Scientist: The target is the oligosaccharide biosynthesis protein Alg14 from Salinicola: MRALLVASFGGHLVQLERIAAHLSLGSTVWVTTRPASMDQPHHVITDFNKTTLWRAGRCAVDIQRILRHERCDAAISTGAAPGLLCLALARLGGSYTIWIDSVANVRRLSLSGRLATWLCHETLTQWPEVAASHRRVSYLGSVL

The starting binder is a nanobody: EVQLVESGGGLVQAGGSLRLSCVASGISSLSGALAWYRQPPGNERDWVATIVPEITSYADSVKGRFTVSRDNAKNTLYLQMNSLEPEDTATYYCWDQKRRIWGQGTLVTVSS

The two are predicted to dock like this:
């Protein structure tokens, strides 16, 4: 099992690192929006958000290059917009895609999480109330 | 009509093992997120384990002792329970998160 782990720098990356440490993943490849020191293979993609959407095209080019090179069976992301874009493109390339919504979203999915319910194979939450209130969302458990 | 049927429960001594099965009928395949829950006597239903293609997760109280797995060819979800303790006594339910369907439950009793 080879998994692509994608997160924007900051809190999203911290969450994904903690989640990955608690999961039984095989070989991993990391994708971040800023350089990071990692023992595993690591790539950097162009960052963007809803106020810098013009950068999304460059991010998509970066992602496609990585996906062609790394050939992962699964892709997992905790956010944010670059992570969601990566999962959408990975799914088109045949990867199994998993969104794990932020622990900060105790009662509702994030906007990206709501979009993930349509774009990804699985949308997971660590809050049982969020899973209960959204038909397309499953409870991962409390792993953080 | 889709149904989930658990089996494999029973009475076991502390330190023993059981393997629970949850068989799905009325569908061509189990897919997506599946889970085990348990309800101790007089208590609410507690989460035990989740399995999603590619990842598994466990409640702290069972981590290292319980293993969730699936056999897609048999449309069956499994829970291997080792080193059982009296506090593991409960009715165990499987849960199909996509379809929001519970099984009927299977009783596990662990005697000291």
């Amino acid at each position: 099992m080879r998994a692509l782990l994608v997160a924007s720098f900051g809190g999203h990356l911290v969450q994904l690192e903690r989640i990955a440490a608690h999961l039984s993943l095989g070989s991993t490849v990391w994708v971040t929006t800023r350089p990071a020191s990692m023992d595993q293979p690591h790539h950097v993609i162009t960052d963007f958000n809803k106020t810098t959407l013009w950068r999304a095209g460059r991010c998509a080019v970066d992602i496609q290059r990585i996906l062609r090179h790394e050939r992962c069976d699964a892709a997992i992301s905790t956010g944010a917009a670059p992570g969601l874009l990566c999962l959408a493109l990975a799914r088109l390339g045949g990867s199994y895609t998993i969104w794990i919504d932020s622990v900060a979203n105790v009662r509702r999915l994030s906007l990206s999480g709501r979009l993930a319910t349509w774009l990804c194979h699985e949308t997971l939450t660590q809050w049982p109330e969020v899973a209960a209130s959204h038909r397309r969302v499953s409870y991962l458990g409390s792993v953080l | 009509e889709v149904q989930l049927v658990e089996s494999g429960g029973g009475l076991v001594q502390a330190g023993g093992s059981l393997r629970l099965s949850c068989v799905a009928s009325g569908i061509s395949s189990l897919s997506g997120a599946l889970a085990w829950y348990r309800q101790p006597p007089g208590n609410e239903r507690d989460w035990v384990a989740t399995i999603v293609p590619e990842i598994t997760s466990y409640a702290d109280s069972v981590k290292g002792r319980f293993t969730v797995s699936r056999d897609n060819a048999k449309n069956t979800l499994y829970l291997q329970m080792n080193s059982l303790e009296p506090e593991d006594t409960a009715t165990y339910y499987c849960w199909d998160q996509k379809r929001r369907i519970w099984g009927q439950g299977t009783l596990v009793t662990v005697s000291s």

Where does it sit?

Colleague: Its CDR2 loop lies against a largely hydrophobic patch that includes target Leu23, Tyr96 and Leu124. Its framework residue Trp47 and CDR3 meet the target's C-terminal stretch, which offers backbone groups for hydrogen bonding. Numbering is sequential along each chain, with no antibody scheme. All structures and binding effects here are computed, not measured.

Scientist: Binder Ser31, in CDR1, has no stable contact with the target. Could Ser31Asn weaken the interaction?

Colleague: Unlikely; it is predicted to stay similar. Asparagine finds no lasting partner either, which probably explains why, although binder Trp47 picks up target Leu140. The starting design remains the current lead.

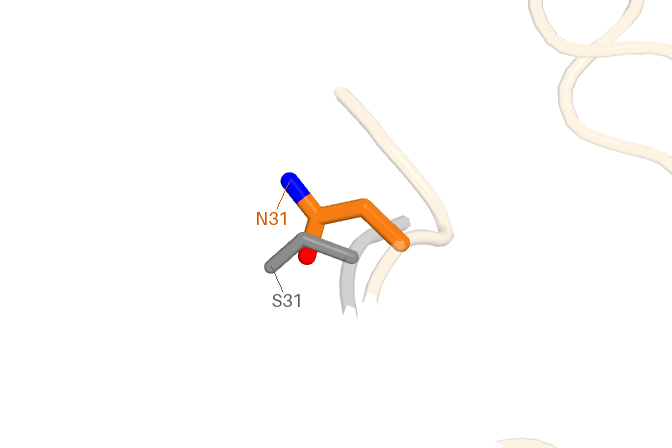
Ser31Asn, with the old side chain gray and the new one orange; target residues, blue in close-ups, are too distant to appear here. In every panel, a dashed line is a polar contact in that particular model; the text counts only contacts that most of the models share.

Scientist: Ile55, in CDR2, rests against target Leu23. Is Ile55Pro something I'd regret ordering?

Colleague: Probably; predicted binding gets far worse, and the mutant has no reliable placement on the target. Proline restricts the backbone and removes isoleucine's branched side chain, so it may spoil both loop shape and hydrophobic fit.

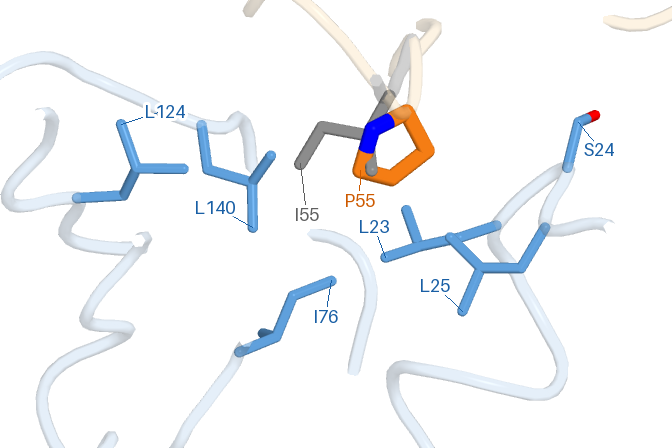
Ile55Pro laid onto the earlier design's pose, with target Leu23, Leu25 and Ile76.

Scientist: Pro53, in the same loop, touches target Tyr96. Does the Pro53His mutant lose affinity?

Colleague: No, it is predicted to gain affinity and becomes the current lead. His53 still meets Tyr96. Binder Ile55 gains target Met1 and binder Arg100 bonds to the target's Val137 backbone, while binder Glu54 leaves Met1 and Ala74. Histidine may suit the tyrosine ring better, or removing proline may let the loop settle.

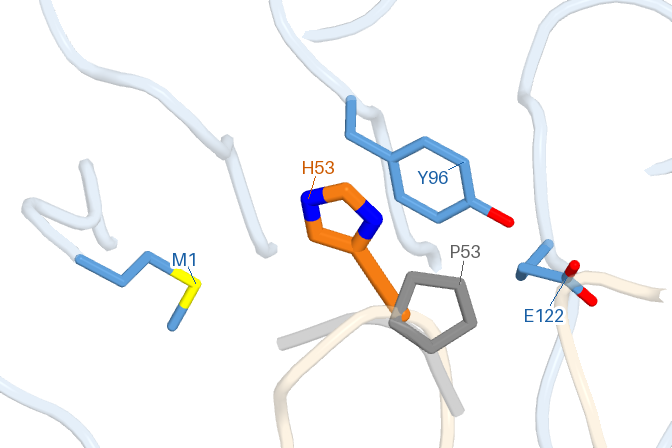
Pro53His with target Met1, Tyr96 and Glu122.

Scientist: Neighboring Val52 now nestles against target Ile98, Glu122 and Leu124. Give a verdict on Val52Pro: tighter, looser or the same?

Colleague: Much looser, by prediction, and no trustworthy bound arrangement emerges. Valine likely fills a small, mostly nonpolar space using a backbone shape that proline cannot support.

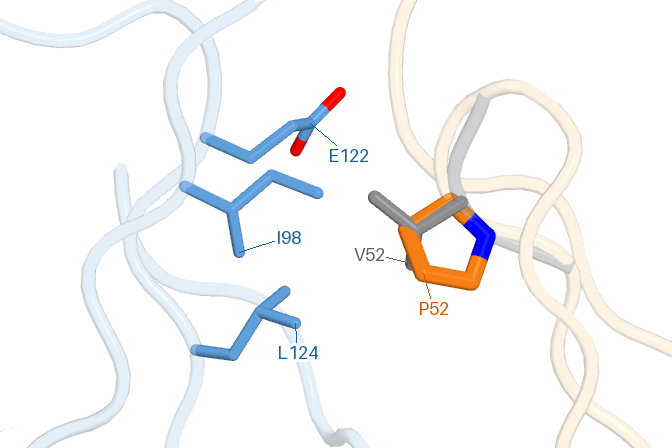
Val52Pro with target Ile98, Glu122 and Leu124.

Scientist: Ser57, in CDR2, hydrogen-bonds to the backbone of target Leu140. With Ser57Trp, would the binder hold on more firmly?

Colleague: Yes, more firmly in the model, and this becomes the current lead. Trp57 keeps that bond and lies against target Leu23, Leu124, Leu140 and Val143. Binder Trp47 shifts from target Tyr139 to Ser142 and Val143, and binder Thr50 loses two bonds to the target backbone. The indole probably compensates by covering hydrophobic surface while still donating a hydrogen bond.

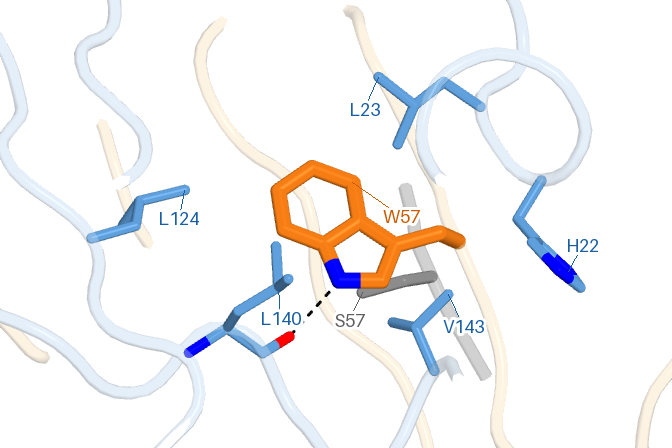
Ser57Trp with target Leu23, Leu124, Leu140 and Val143.

Scientist: Arg100, in CDR3, hydrogen-bonds to the backbone of target Ala131, His134 and Val137. Would Arg100Phe hurt how the binder sticks?

Colleague: Yes, it's predicted to hurt, so we keep the current lead. Phe100 makes no persistent contact. Backbone carbonyls in this target loop probably need a hydrogen-bond donor, which a phenyl ring lacks.

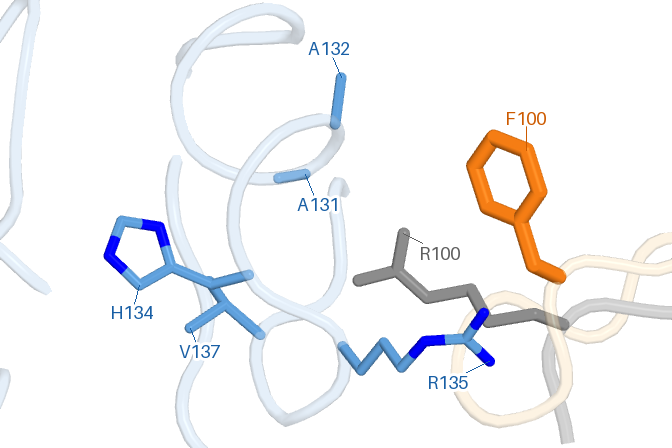
Arg100Phe with target Ala131, His134, Arg135 and Val137.

Scientist: Binder Trp57 touches target Leu23, Leu124, Leu140 and Val143. Could Trp57Tyr weaken the interaction?

Colleague: Yes, the prediction is weaker binding. Tyr57 retains Leu23, Leu140 and Val143, but loses Leu124 and the bond to the Leu140 backbone. An aromatic ring alone seems insufficient: tryptophan's breadth and the placement of its donor likely both matter.

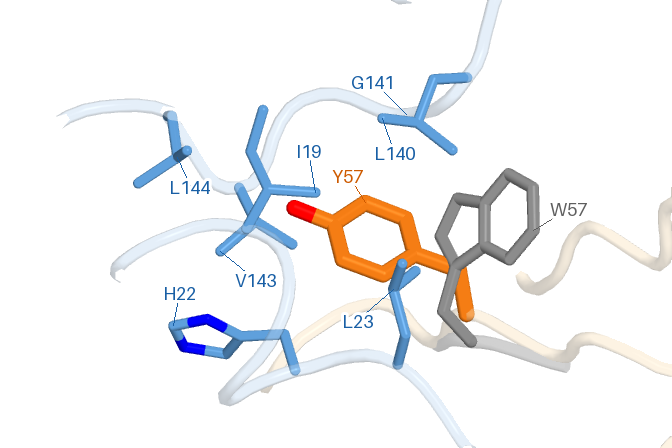
Trp57Tyr with target Leu23, Leu140 and Val143.

Scientist: Back to binder Arg100 and its bonds to the target backbone. Would I regret ordering Arg100Gln?

Colleague: Probably; computed binding gets far worse. Gln100 leans on target Arg135 but makes none of arginine's backbone bonds. Glutamine can donate hydrogen bonds, so the likely shortfall is reach, positive charge or both.

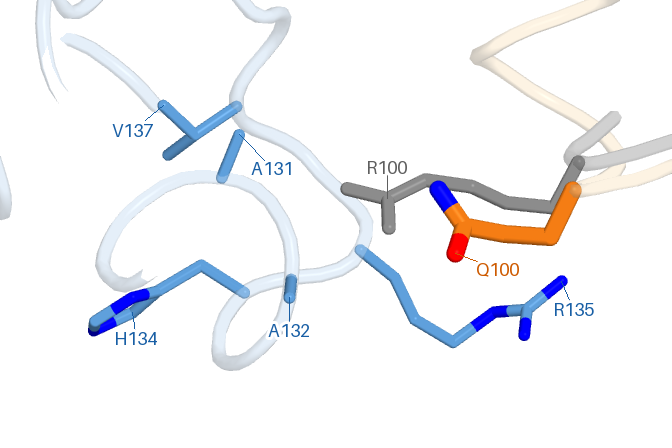
Arg100Gln with target Ala131, His134, Arg135 and Val137.

Scientist: In the binder, Ser31 has no stable partner, Glu54 grazes target Ser24, and Arg100 holds those backbone groups. Does the Ser31Asn/Glu54Arg/Arg100Lys mutant lose affinity?

Colleague: No, it gains predicted affinity, and all three substitutions enter the current lead. Asn31 remains unengaged, and Arg54 only brushes target Met1 and Ser24. Lys100 lies along target Arg135 and keeps the Val137 backbone bond, so lysine appears to be a workable donor. The contacts don't explain the gain, and no single substitution can take credit, though Ser31Asn alone looks neutral in the starting design.

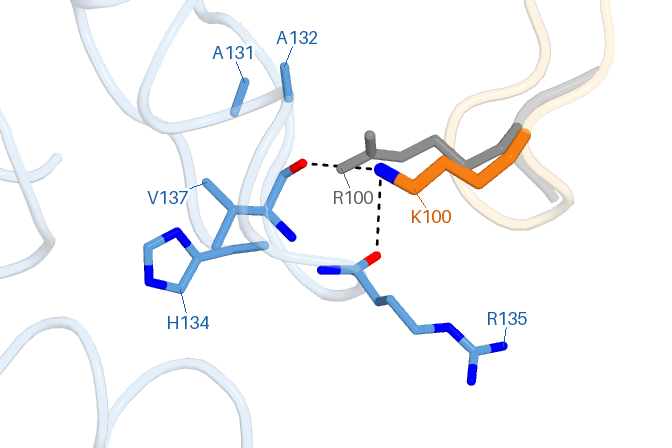
Arg100Lys with target Ala131, His134, Arg135 and Val137.

Scientist: Leu30, in CDR1, makes no lasting target contact. What's the verdict on Leu30Asp: tighter, looser or the same?

Colleague: About the same, as modelled, so the current lead keeps leucine. Asp30 skims target Tyr96, while binder Asn31 now touches that tyrosine and bonds to it through its own backbone. These contacts may be too peripheral to matter.

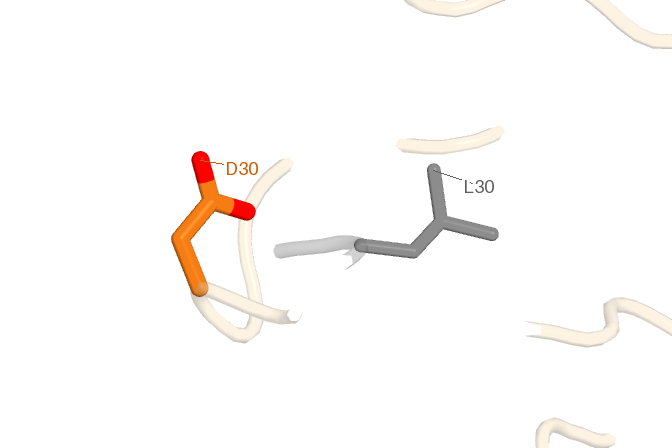
Leu30Asp, with the old binder laid onto the new pose and no target residue near enough to draw.

Scientist: Thr50, in CDR2, now makes only glancing contact with target Leu140. Would Thr50Trp give a firmer hold?

Colleague: No, the predicted hold is far less firm. Yet Trp50 contacts target Ser138 and Leu140 and bonds to the Tyr139 backbone. Binder Trp47 exchanges target Ser142 for Leu140, so the bulky ring may disturb its neighbors, but the contacts alone don't account for so large a loss.

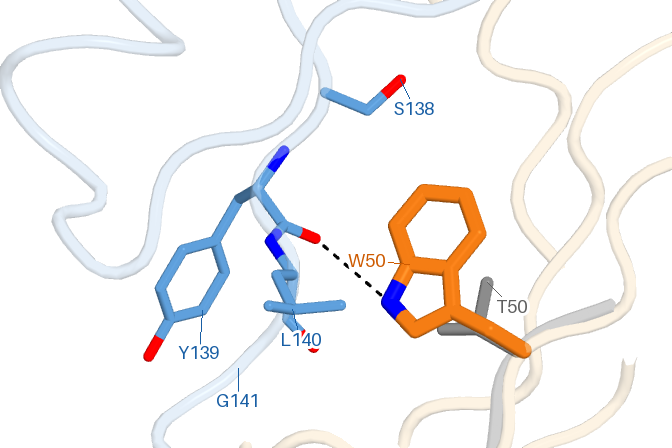
Thr50Trp with target Ser138, Tyr139, Leu140 and Gly141.

Scientist: Thr56, also in CDR2, hydrogen-bonds to target Ser24 through both backbone and side chain. Would Thr56Ile hurt binding?

Colleague: Yes, it's expected to hurt. Ile56 preserves the backbone bonds, but the side-chain bond disappears. Both residues branch at the beta carbon, which points to the missing hydroxyl as the likely cause.

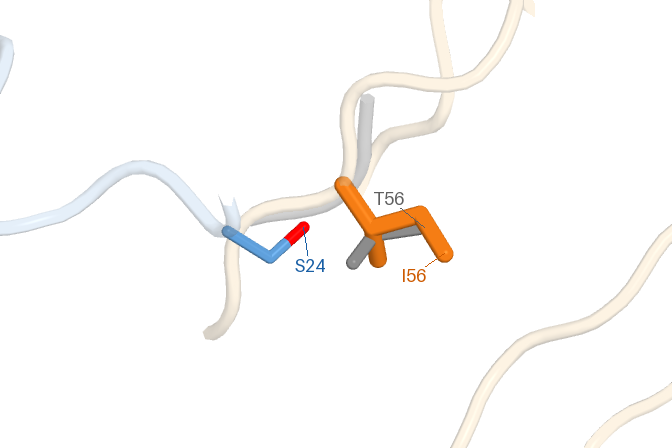
Thr56Ile with target Ser24.

Scientist: Binder Ile55 now sits among target Met1, Leu23 and Leu25. Could Ile55Arg weaken the interaction?

Colleague: Yes, it is predicted to weaken it greatly, leaving no dependable pose. Burying a charge among those nonpolar side chains is probably costly. Together with Ile55Pro, this suggests a need for a hydrophobic side chain that also preserves the loop's shape.

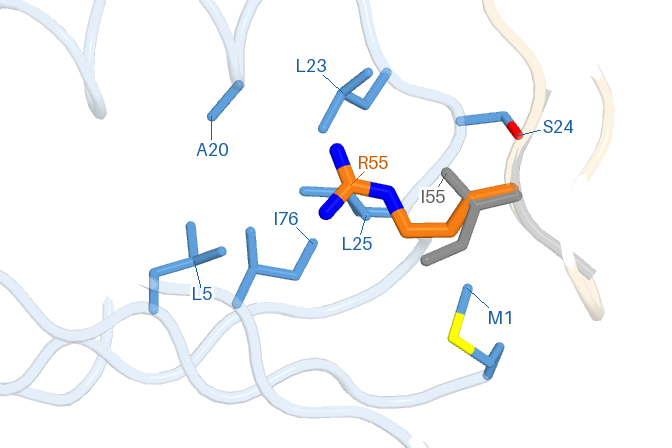
Ile55Arg laid onto the earlier design's pose, with target Met1, Leu23, Leu25 and Ile76.

Scientist: Ser29 in CDR1 has no regular partner, His53 in CDR2 meets target Tyr96, and Gln97 in CDR3 touches target Ser138. Is Ser29Phe/His53Pro/Gln97Asn an order I'd regret?

Colleague: Probably; modelled binding is far worse. Phe29 finds no stable contact, Pro53 still meets Tyr96, and Asn97 bonds to Ser138 and touches target Leu140. Binder Val52 loses target Ile98, and binder Trp47 loses target Ser142. Undoing the favorable Pro53His plausibly contributes, but the three effects can't be separated.

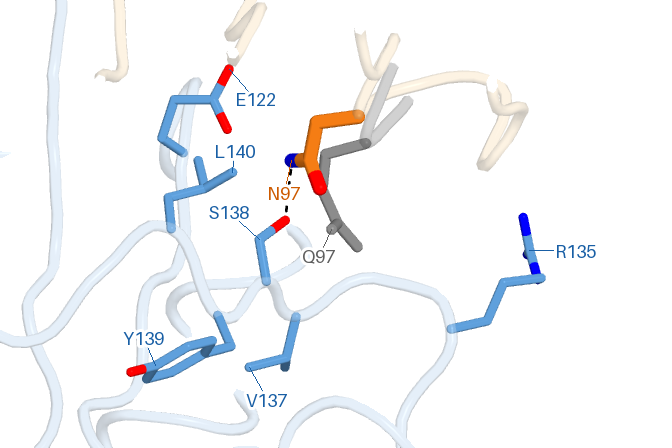
Gln97Asn with target Val137, Ser138, Tyr139 and Leu140.

Scientist: Binder Lys100 lies against target Arg135 and bonds to the Val137 backbone. Does Lys100Leu cost affinity?

Colleague: Yes, a large loss is predicted. Leu100 still touches Arg135, but its side chain cannot hydrogen-bond. As with phenylalanine and glutamine, the likely problem is the absence of a long, positively charged donor.

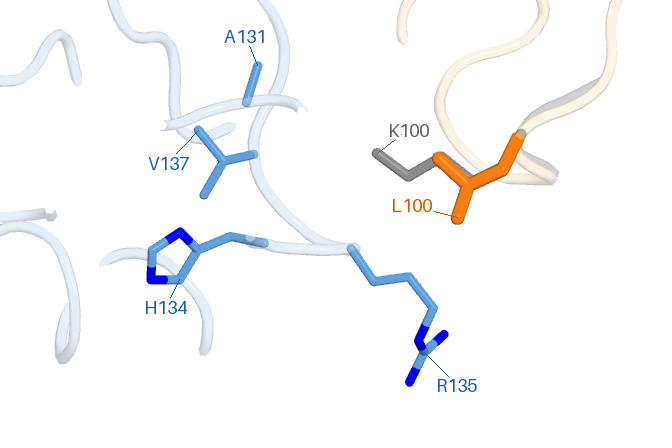
Lys100Leu with target Ala131, His134, Arg135 and Val137.

Scientist: Binder Thr50 still only grazes target Leu140. Your verdict on Thr50Ile: tighter, looser or the same?

Colleague: Much looser, according to the prediction. Ile50 presses against Leu140, but binder Ala33 loses its backbone bond to target Glu122, and binder Trp47 and Lys100 lose target Val143 and Arg135, respectively. Like tryptophan, isoleucine adds bulk and removes a hydroxyl; either change might unsettle the surrounding interface.

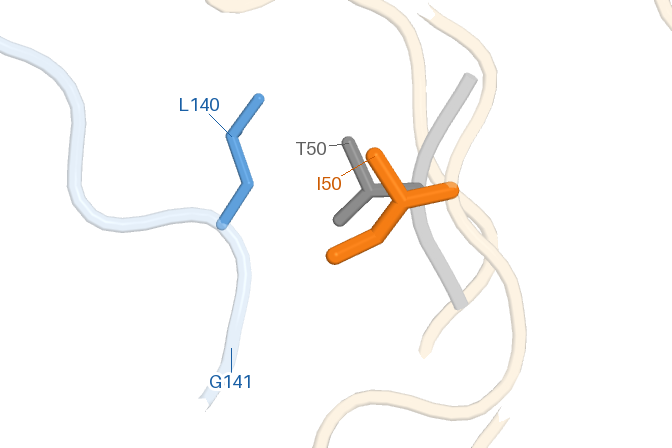
Thr50Ile with target Leu140 and Gly141.

Scientist: Which design comes out best overall?

Colleague: The one carrying Ser31Asn/Pro53His/Glu54Arg/Ser57Trp/Arg100Lys, which has a confidently modelled interface and is predicted to bind far better than the start: EVQLVESGGGLVQAGGSLRLSCVASGISSLNGALAWYRQPPGNERDWVATIVHRITWYADSVKGRFTVSRDNAKNTLYLQMNSLEPEDTATYYCWDQKRKIWGQGTLVTVSS

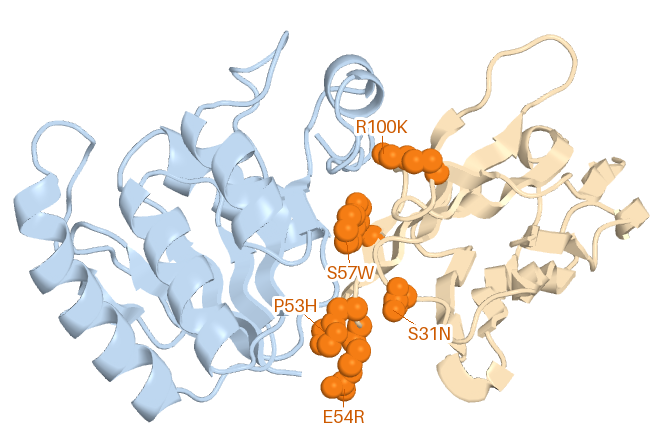
The whole final complex, with the target pale blue, the binder pale orange and side chains that differ from the start as orange spheres.

Scientist: So what does this target want from a binder?

Colleague: The predictions favor a CDR2 that combines hydrophobic fit with well-placed hydrogen bonds. Binder Val52 sits by target Tyr96 and Ile98, and binder Ile55 among target Met1, Leu23 and Leu25. Tryptophan at binder position 57 spans target Leu23, Leu124 and Leu140 while bonding to backbone. Histidine is preferred over proline at 53, and threonine at 56 supplies a hydroxyl for target Ser24.

Along the target's C-terminal stretch, binder Trp47 and Gln97 provide contacts, though neither is varied alone. Binder position 100 favors a long, positive donor, lysine or arginine, that reaches the backbone around target Val137, and position 50 favors small, polar threonine. The single substitutions at 30 and 31 make little difference.

The predictions argue against proline at 52 or 55, arginine at 55, uncharged residues at 100 and larger hydrophobic residues at 50, even when they add contacts.